# Shaping a minibinder against a MarR-type helix-turn-helix protein

An arginine stands on one helix of the target, a bacterial HTH MarR-type domain-containing protein, with a lysine one turn away. The surrounding site mixes charged side chains, nonpolar patches and exposed backbone. Facing it is a 63-residue minibinder with two helices and a tail.

Target sequence: MACTSANEQLFDHLVRCETRLYNAVGERLKADHGIVASQFEFLRYLGRHPRSRVADIATTFAVGIGATSKGIDRLEARRWVRRVPNPEDRRSSLIELTPAGRDLVAAAEQTFREQLETLLAPAITDDQARTLMPVLAALRHALEQRNIGLPTG

Starting binder: HKLTPAEKRRKATSKALYKLYMEVFDLIAENEGNLKLDSKLDDIGSAIFIAIMRVNGVPEGTQ

Every structure and binding effect described here comes from computation, and none has been measured. Each mutant edits the binder and is compared with the baseline, the best design up to that point. Its edits carry forward only if it becomes the new baseline.

## The first helix and the nonpolar contacts

The binder's Tyr21, on its first helix, rests against target Val63 and Ala67. Is changing tyrosine 21 to arginine affinity-enhancing, affinity-reducing or neutral? It is predicted to reduce affinity. No reliable bound arrangement emerges, perhaps because a charged group suits these nonpolar neighbours poorly.

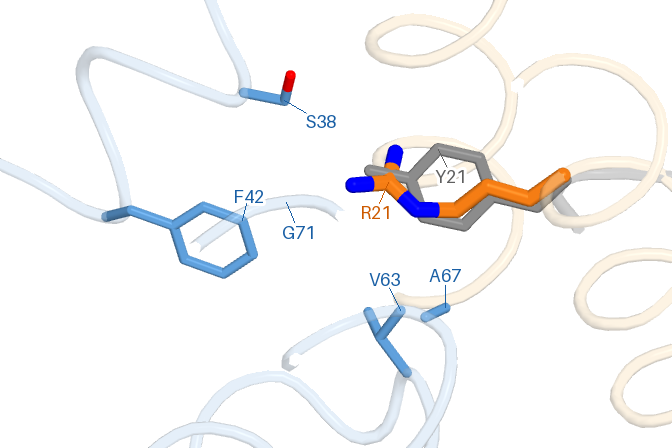
Tyrosine 21 (gray) to arginine (orange), laid onto the baseline's pose, with target residues including Val63, Ala67 and Gly71 in blue. Throughout, dashed lines are the polar contacts of just the one model drawn; only those that persist from model to model count as bonds in the text.

Binder Met22 touches target Gly66, Ala67 and Lys70, while Val58 in the tail touches target Phe61. Do methionine 22 to asparagine and valine 58 to glutamine make a better or a worse binder? A worse one, by prediction, with no dependable placement on the target. Both edits put polar amides at packing positions, and either could be responsible.

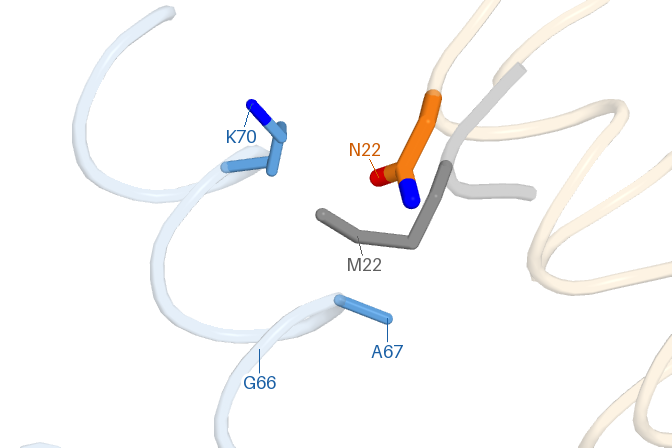
Methionine 22 to asparagine, beside target Gly66, Ala67 and Lys70.

Binder Tyr18 lies against target Gly64 and Ala67, and binder Phe25 covers target Ala67, Lys70, Gly71 and Arg74. How do tyrosine 18 to aspartate and phenylalanine 25 to methionine change binding? They boost predicted binding greatly, and this mutant becomes the baseline.

The new Asp18 hydrogen-bonds to the backbone of target Gly64 and still touches Ala67, while Met25 leans on target Lys70. Elsewhere, binder Asp26 gains a salt bridge to that lysine, though binder Arg54 loses its bridge to target Glu18. The new polar pairings may explain the gain, but neither edit can take sole credit.

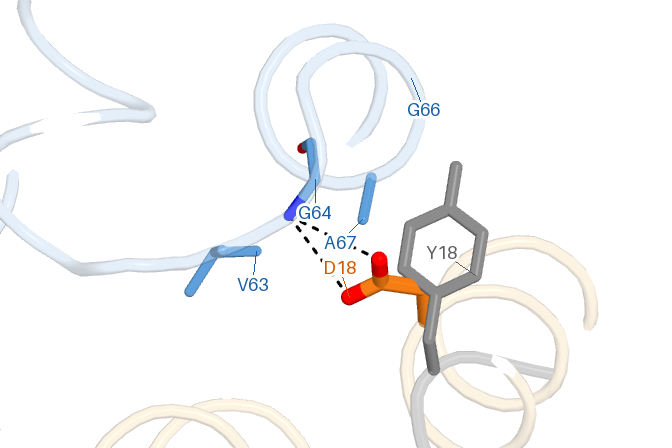
Tyrosine 18 to aspartate, with target Val63, Gly64, Gly66 and Ala67.

Binder Glu7 meets Thr152 and Gly153 at the target's end, and Phe49, on the binder's second helix, nestles among target Ser38, Phe42, Phe61 and Val63. With glutamate 7 to tyrosine and phenylalanine 49 to glutamate, does the binder hold on any differently? Yes, its predicted hold is far weaker, and no convincing complex forms. A charge in that largely nonpolar pocket is a likely cause, though the other edit may contribute.

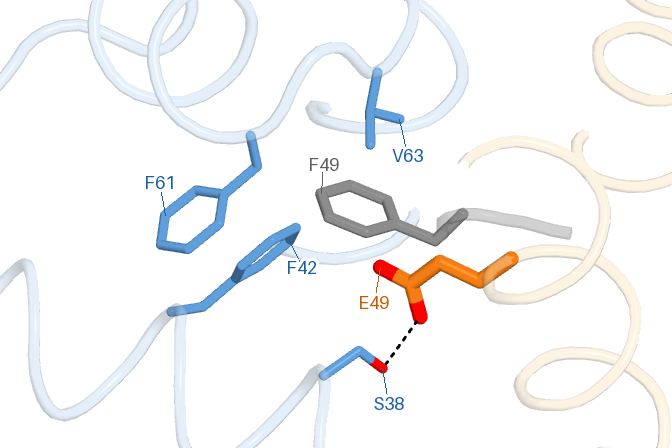
Phenylalanine 49 to glutamate, among target Ser38, Phe42, Phe61 and Val63.

One turn along, binder Met53 touches target Phe61. Is binding worse or better with methionine 53 to tyrosine? Far worse, as modelled. The tyrosine still reaches Phe61, but binder Val58 no longer does, and binder Glu7 stops packing against target Gly153. The rigid ring may crowd a space that flexible methionine can share.

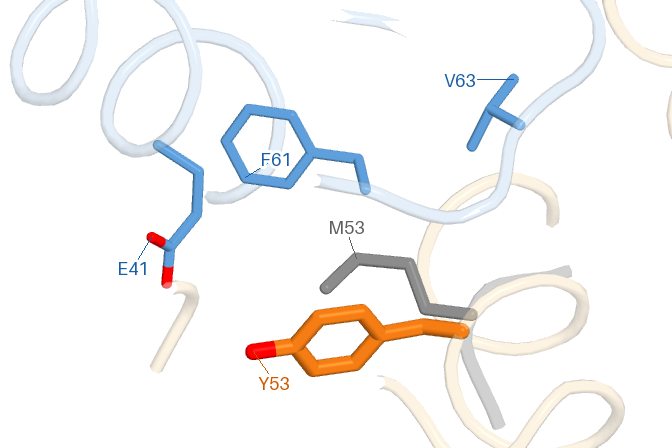
Methionine 53 to tyrosine, near target Glu41, Phe61 and Val63.

## The second helix's polar face

Binder Asp42 touches target Val36, hydrogen-bonds to Gln39 and forms a salt bridge with Arg74. Is aspartate 42 to histidine predicted to strengthen or weaken binding? To weaken it. Histidine keeps only the Val36 contact, suggesting that a mostly neutral ring cannot stand in for the carboxylate.

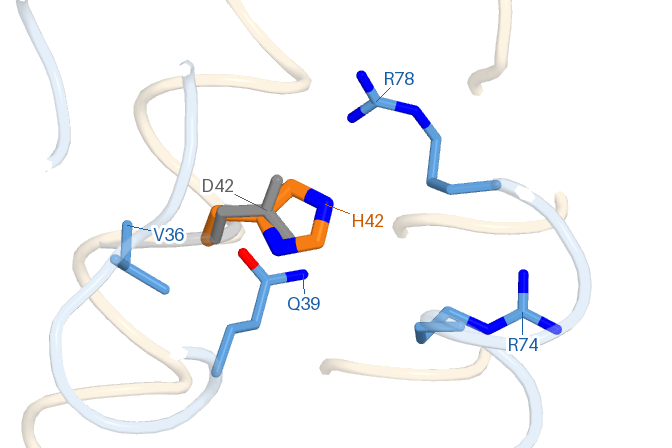
Aspartate 42 to histidine, with target Val36, Gln39, Arg74 and Arg78.

Binder Tyr21 now lies on target Ala67 and Gly71, while binder Ser46 touches target Val36 and hydrogen-bonds to Ala37 and Ser38. How would you classify tyrosine 21 to glutamate together with serine 46 to aspartate? As strongly affinity-reducing, in the prediction. The binder cannot be placed with confidence, possibly because one or both new charges would have to shed water in a close-fitting spot.

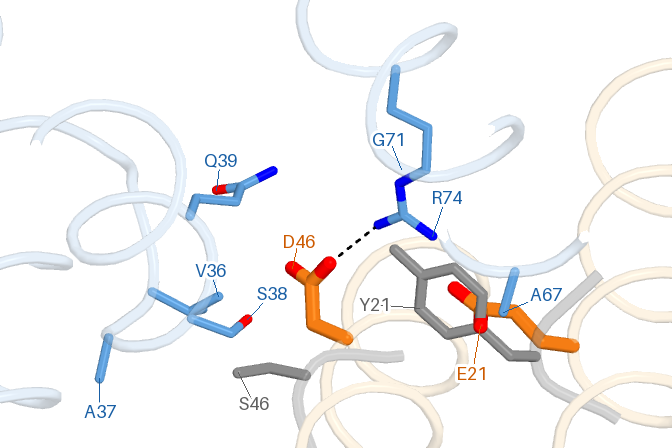
Serine 46 to aspartate and tyrosine 21 to glutamate, with target Val36 through Gln39, Ala67 and Gly71.

Binder Asp43 forms a salt bridge with target Lys30. Does aspartate 43 to glutamate give a better or a worse binder? Neither; predicted binding is comparable, and the baseline stays. Glutamate keeps the bridge and also rests against the lysine, so either acid seems to serve.

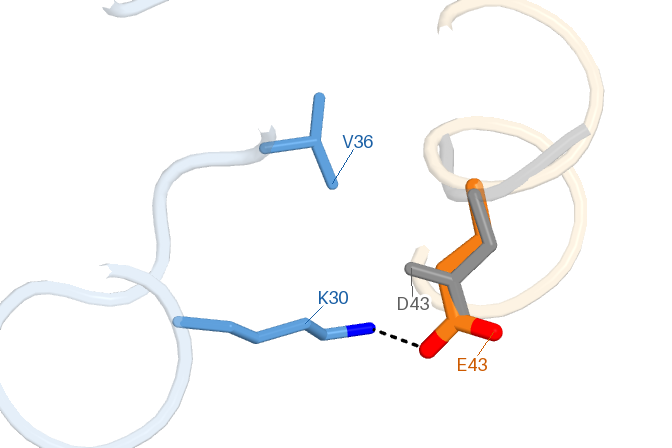
Aspartate 43 to glutamate, beside target Lys30 and Val36.

In this baseline, binder Asp38 only grazes target Arg74. What does aspartate 38 to valine do to binding? It boosts computed binding, and the mutant becomes the baseline. Valine makes equally faint contact with Arg74, so the contacts do not explain the gain.

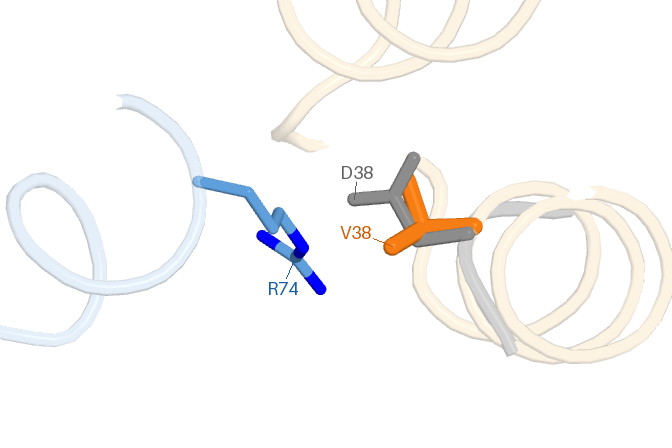
Aspartate 38 to valine, near target Arg74.

## Along the target from Gly64 to Arg74

Binder Met25 now rests on target Lys70 and Arg74. If we change methionine 25 to aspartate, does the binder hold on any differently? Yes, it is expected to lose hold. Aspartate touches only Lys70 and forms no salt bridge, while binder Asp42 loses target Val36 and Gln39. This position seems to need packing against those long side chains more than an opposing charge.

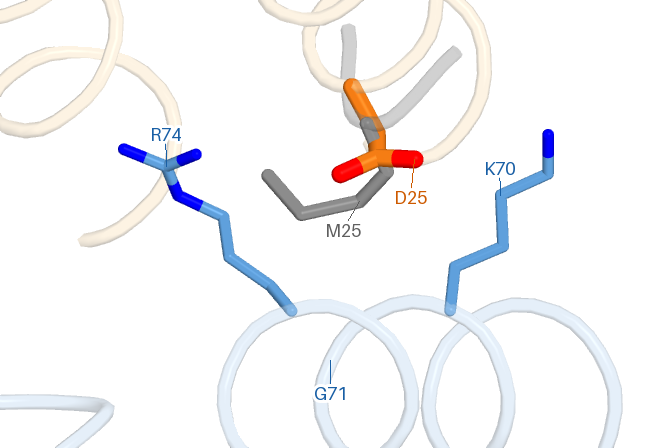
Methionine 25 to aspartate, with target Lys70, Gly71 and Arg74.

Binder Asp18 hydrogen-bonds to the backbone of target Gly64 and touches Ala67. Is binding worse or better with aspartate 18 to valine? Much worse, by prediction. Valine merely brushes target Val63 and Ala67, and binder Tyr21 and Met22 both lose some packing. The hydrogen bond, which valine's side chain cannot make, probably helps seat the first helix.

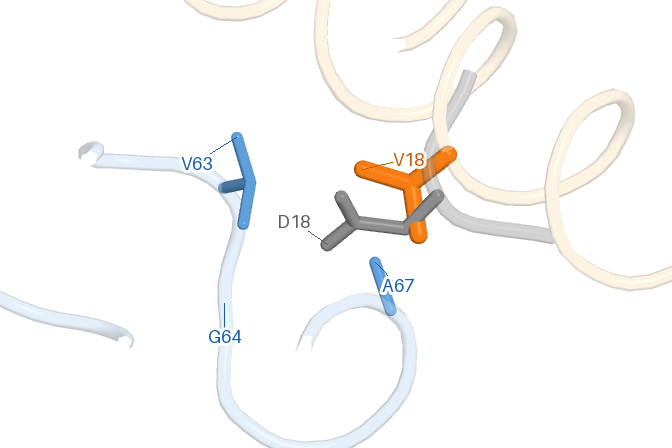
Aspartate 18 to valine, near target Val63, Gly64 and Ala67.

Binder Asp42 engages target Val36, Gln39 and Arg74, and binder Ile50 touches target Tyr22. Are aspartate 42 to proline and isoleucine 50 to alanine predicted to strengthen or weaken binding? To weaken it greatly. Proline retains only Val36, alanine has no lasting contact, and binder Ser39 and Ser46 lose hydrogen bonds. Lost charge, a disturbed helix and reduced packing could all contribute.

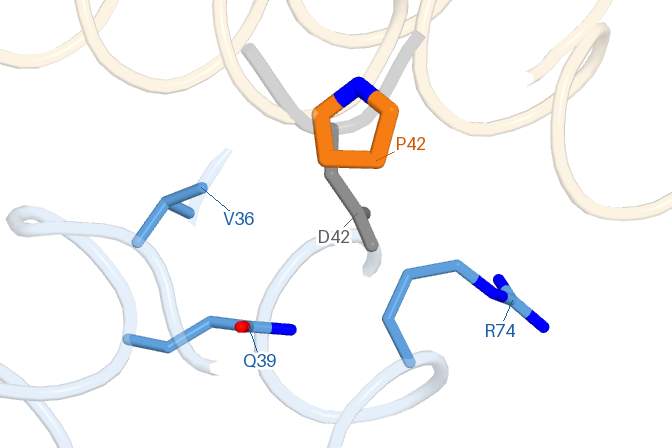
Aspartate 42 to proline, with target Val36, Gln39 and Arg74.

Binder Asp26 and Asp42 form salt bridges with target Lys70 and Arg74, respectively. Do aspartate 26 to glutamate and aspartate 42 to lysine enhance affinity, reduce it or leave it alone? They sharply reduce predicted affinity, leaving no trustworthy bound structure. Repulsion between the new lysine and Arg74 is plausible, although the two edits are not separated.

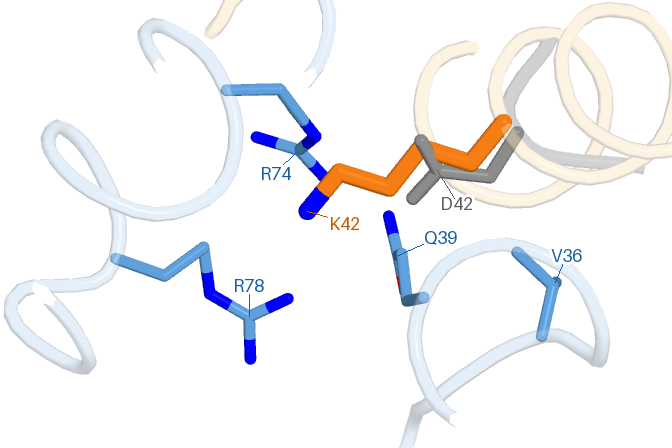
Aspartate 42 to lysine, laid onto the baseline's pose beside target Val36, Gln39, Arg74 and Arg78.

Consider binder Asp42 again, with its target partners Val36, Gln39 and Arg74. Does aspartate 42 to glutamate make a better or a worse binder? A better one, as computed, and it becomes the baseline. All the same interactions persist, so contacts alone do not explain the gain; the longer side chain may reach its partners more comfortably.

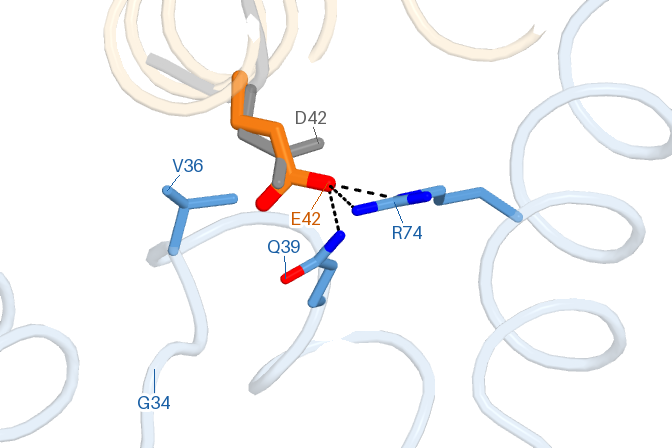
Aspartate 42 to glutamate, with target Gly34, Val36, Gln39 and Arg74.

Binder Tyr21 still covers target Ala67 and Gly71. How does tyrosine 21 to phenylalanine change binding? It erodes predicted binding. The ring keeps both contacts, but binder Met25 slips off target Arg74. The contacts give no clear reason why the hydroxyl matters.

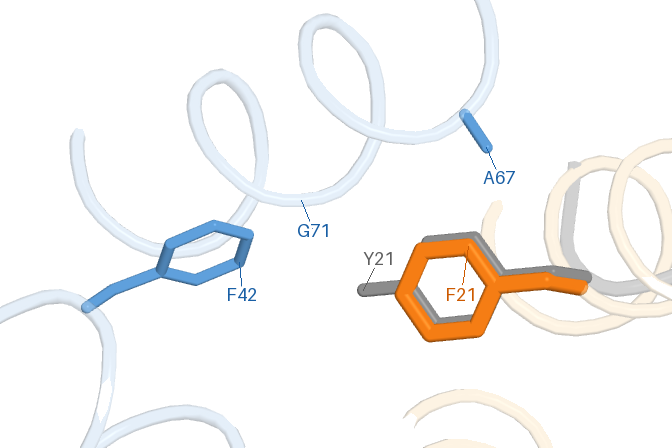
Tyrosine 21 to phenylalanine, near target Phe42, Ala67 and Gly71.

## The tail and the edges of the site

The binder's last residue, Gln63, touches target Thr60 and Phe61, and its backbone hydrogen-bonds to target Arg48. With glutamine 63 to histidine, does the binder hold on any differently? Not really; the modelled hold is about the same, and the baseline stays. Histidine keeps these contacts, plausibly because a backbone bond depends little on the side chain.

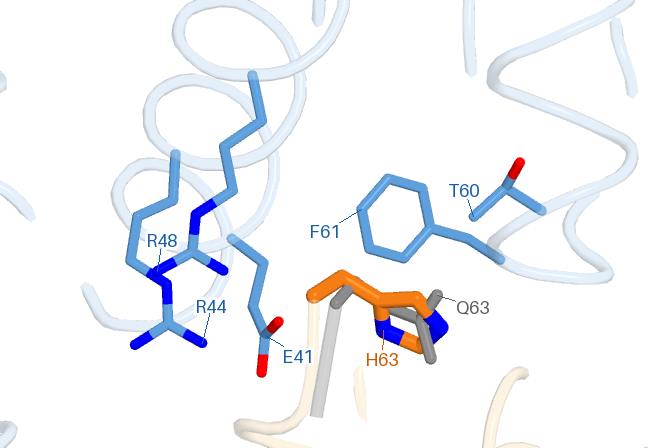
Glutamine 63 to histidine, with target Arg48, Thr60 and Phe61.

Binder Glu7 lies against target Thr152 and Gly153, and binder Val58 against target Phe61. Is binding worse or better with glutamate 7 to phenylalanine and valine 58 to serine? Far worse, in the prediction. Phenylalanine finds no stable partner, serine just skims target Leu150, and the tail loses backbone hydrogen bonds to target Glu41 and Arg48. Valine may help pin the tail down, but either edit could be at fault.

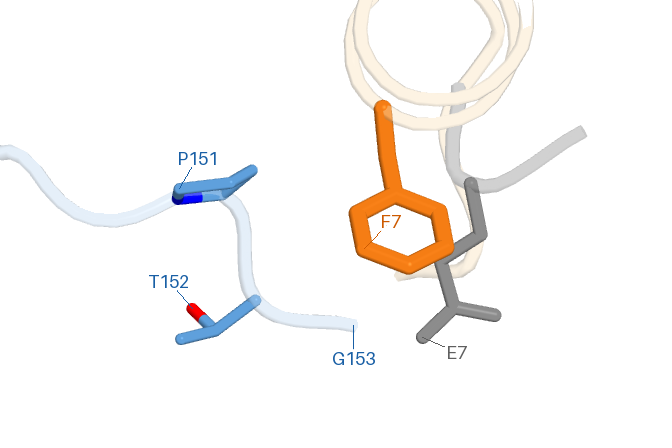
Glutamate 7 to phenylalanine, near target Pro151, Thr152 and Gly153.

Binder Arg54, late in the second helix, makes only marginal contact with target Glu18. Is arginine 54 to glutamate predicted to strengthen or weaken binding? To weaken it greatly. The glutamate makes no consistent contact, binder Glu42 leaves target Val36, and binder Ser46 loses a hydrogen bond to target Ser38. Repulsion from target Glu18 may shift the helix.

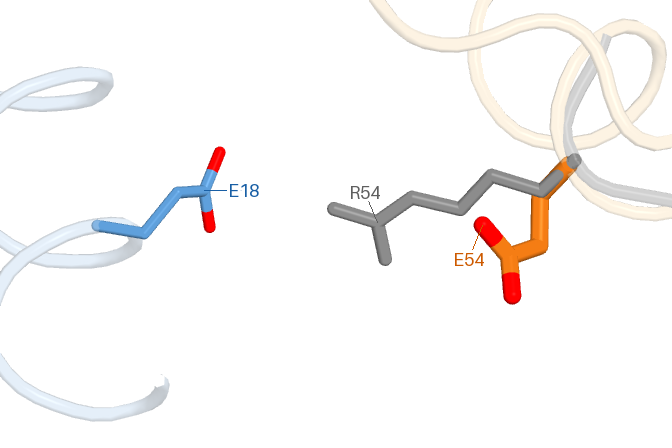
Arginine 54 to glutamate, near target Glu18.

Binder Met25 leans on target Lys70 and Arg74, while binder Thr62 scarcely reaches target Glu41 and Arg44. How would you classify methionine 25 to tyrosine with threonine 62 to arginine? As strongly affinity-reducing, by computation. Tyrosine keeps only Arg74, and arginine grazes target Glu41 and Phe61. Binder Tyr21 loses some packing, and binder Ser46 and Gln63 lose hydrogen bonds. Added bulk at either position may unsettle the fit.

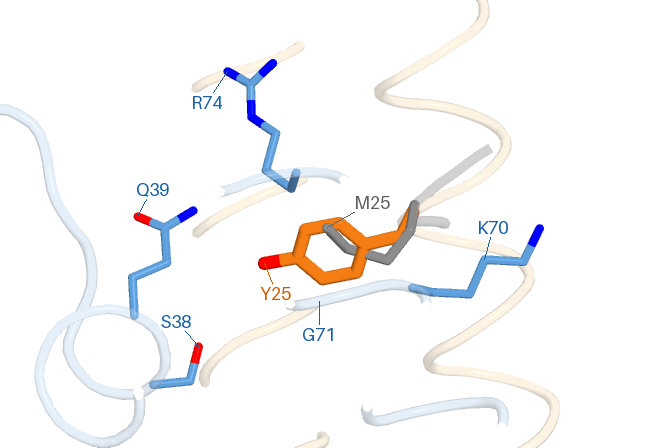
Methionine 25 to tyrosine, with target Lys70, Gly71 and Arg74.

## The whole interface

The best design overall carries tyrosine 18 to aspartate, phenylalanine 25 to methionine, aspartate 38 to valine and aspartate 42 to glutamate. It is predicted to bind far better than the start, and its interface is modelled with confidence.

Final binder: HKLTPAEKRRKATSKALDKLYMEVMDLIAENEGNLKLVSKLEDIGSAIFIAIMRVNGVPEGTQ

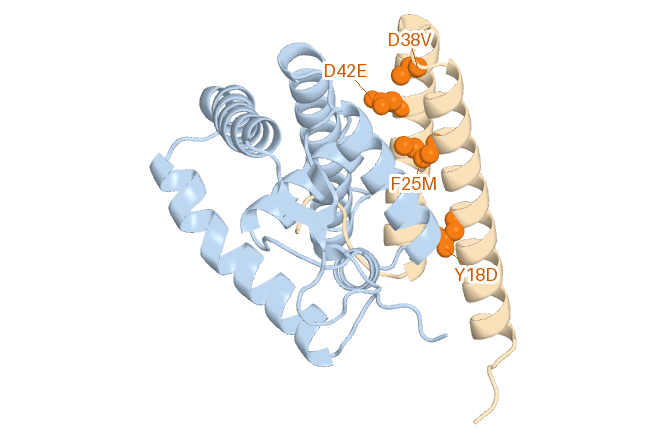
The final complex, with the target pale blue, the binder pale orange and the side chains that differ from the start as orange spheres.

The predictions favor a binder with a nonpolar centre: its Phe49, Met53 and Val58 gather around target Phe61, while its Tyr21, Met22 and Met25 line the target helix from Gly66 to Arg74. Tyrosine is preferred to phenylalanine or arginine at position 21, and flexible methionine suits positions 25 and 53.

Around that centre, they favor acids with specific partners. Binder Asp18 meets the backbone of target Gly64, binder Glu42 pairs with target Gln39 and Arg74, and either acid at position 43 bridges to target Lys30. Valine is preferred to aspartate at binder position 38, while position 63 accepts glutamine or histidine.

The same predictions argue against removing the acid at binder position 18 or 42, putting charge at 21 or 25, placing tyrosine at 53 or reversing the charge at 54. Less certainly, because those edits come in pairs, they also favor keeping 22, 49, 50 and 58 nonpolar and a small, hydrogen-bonding serine at 46.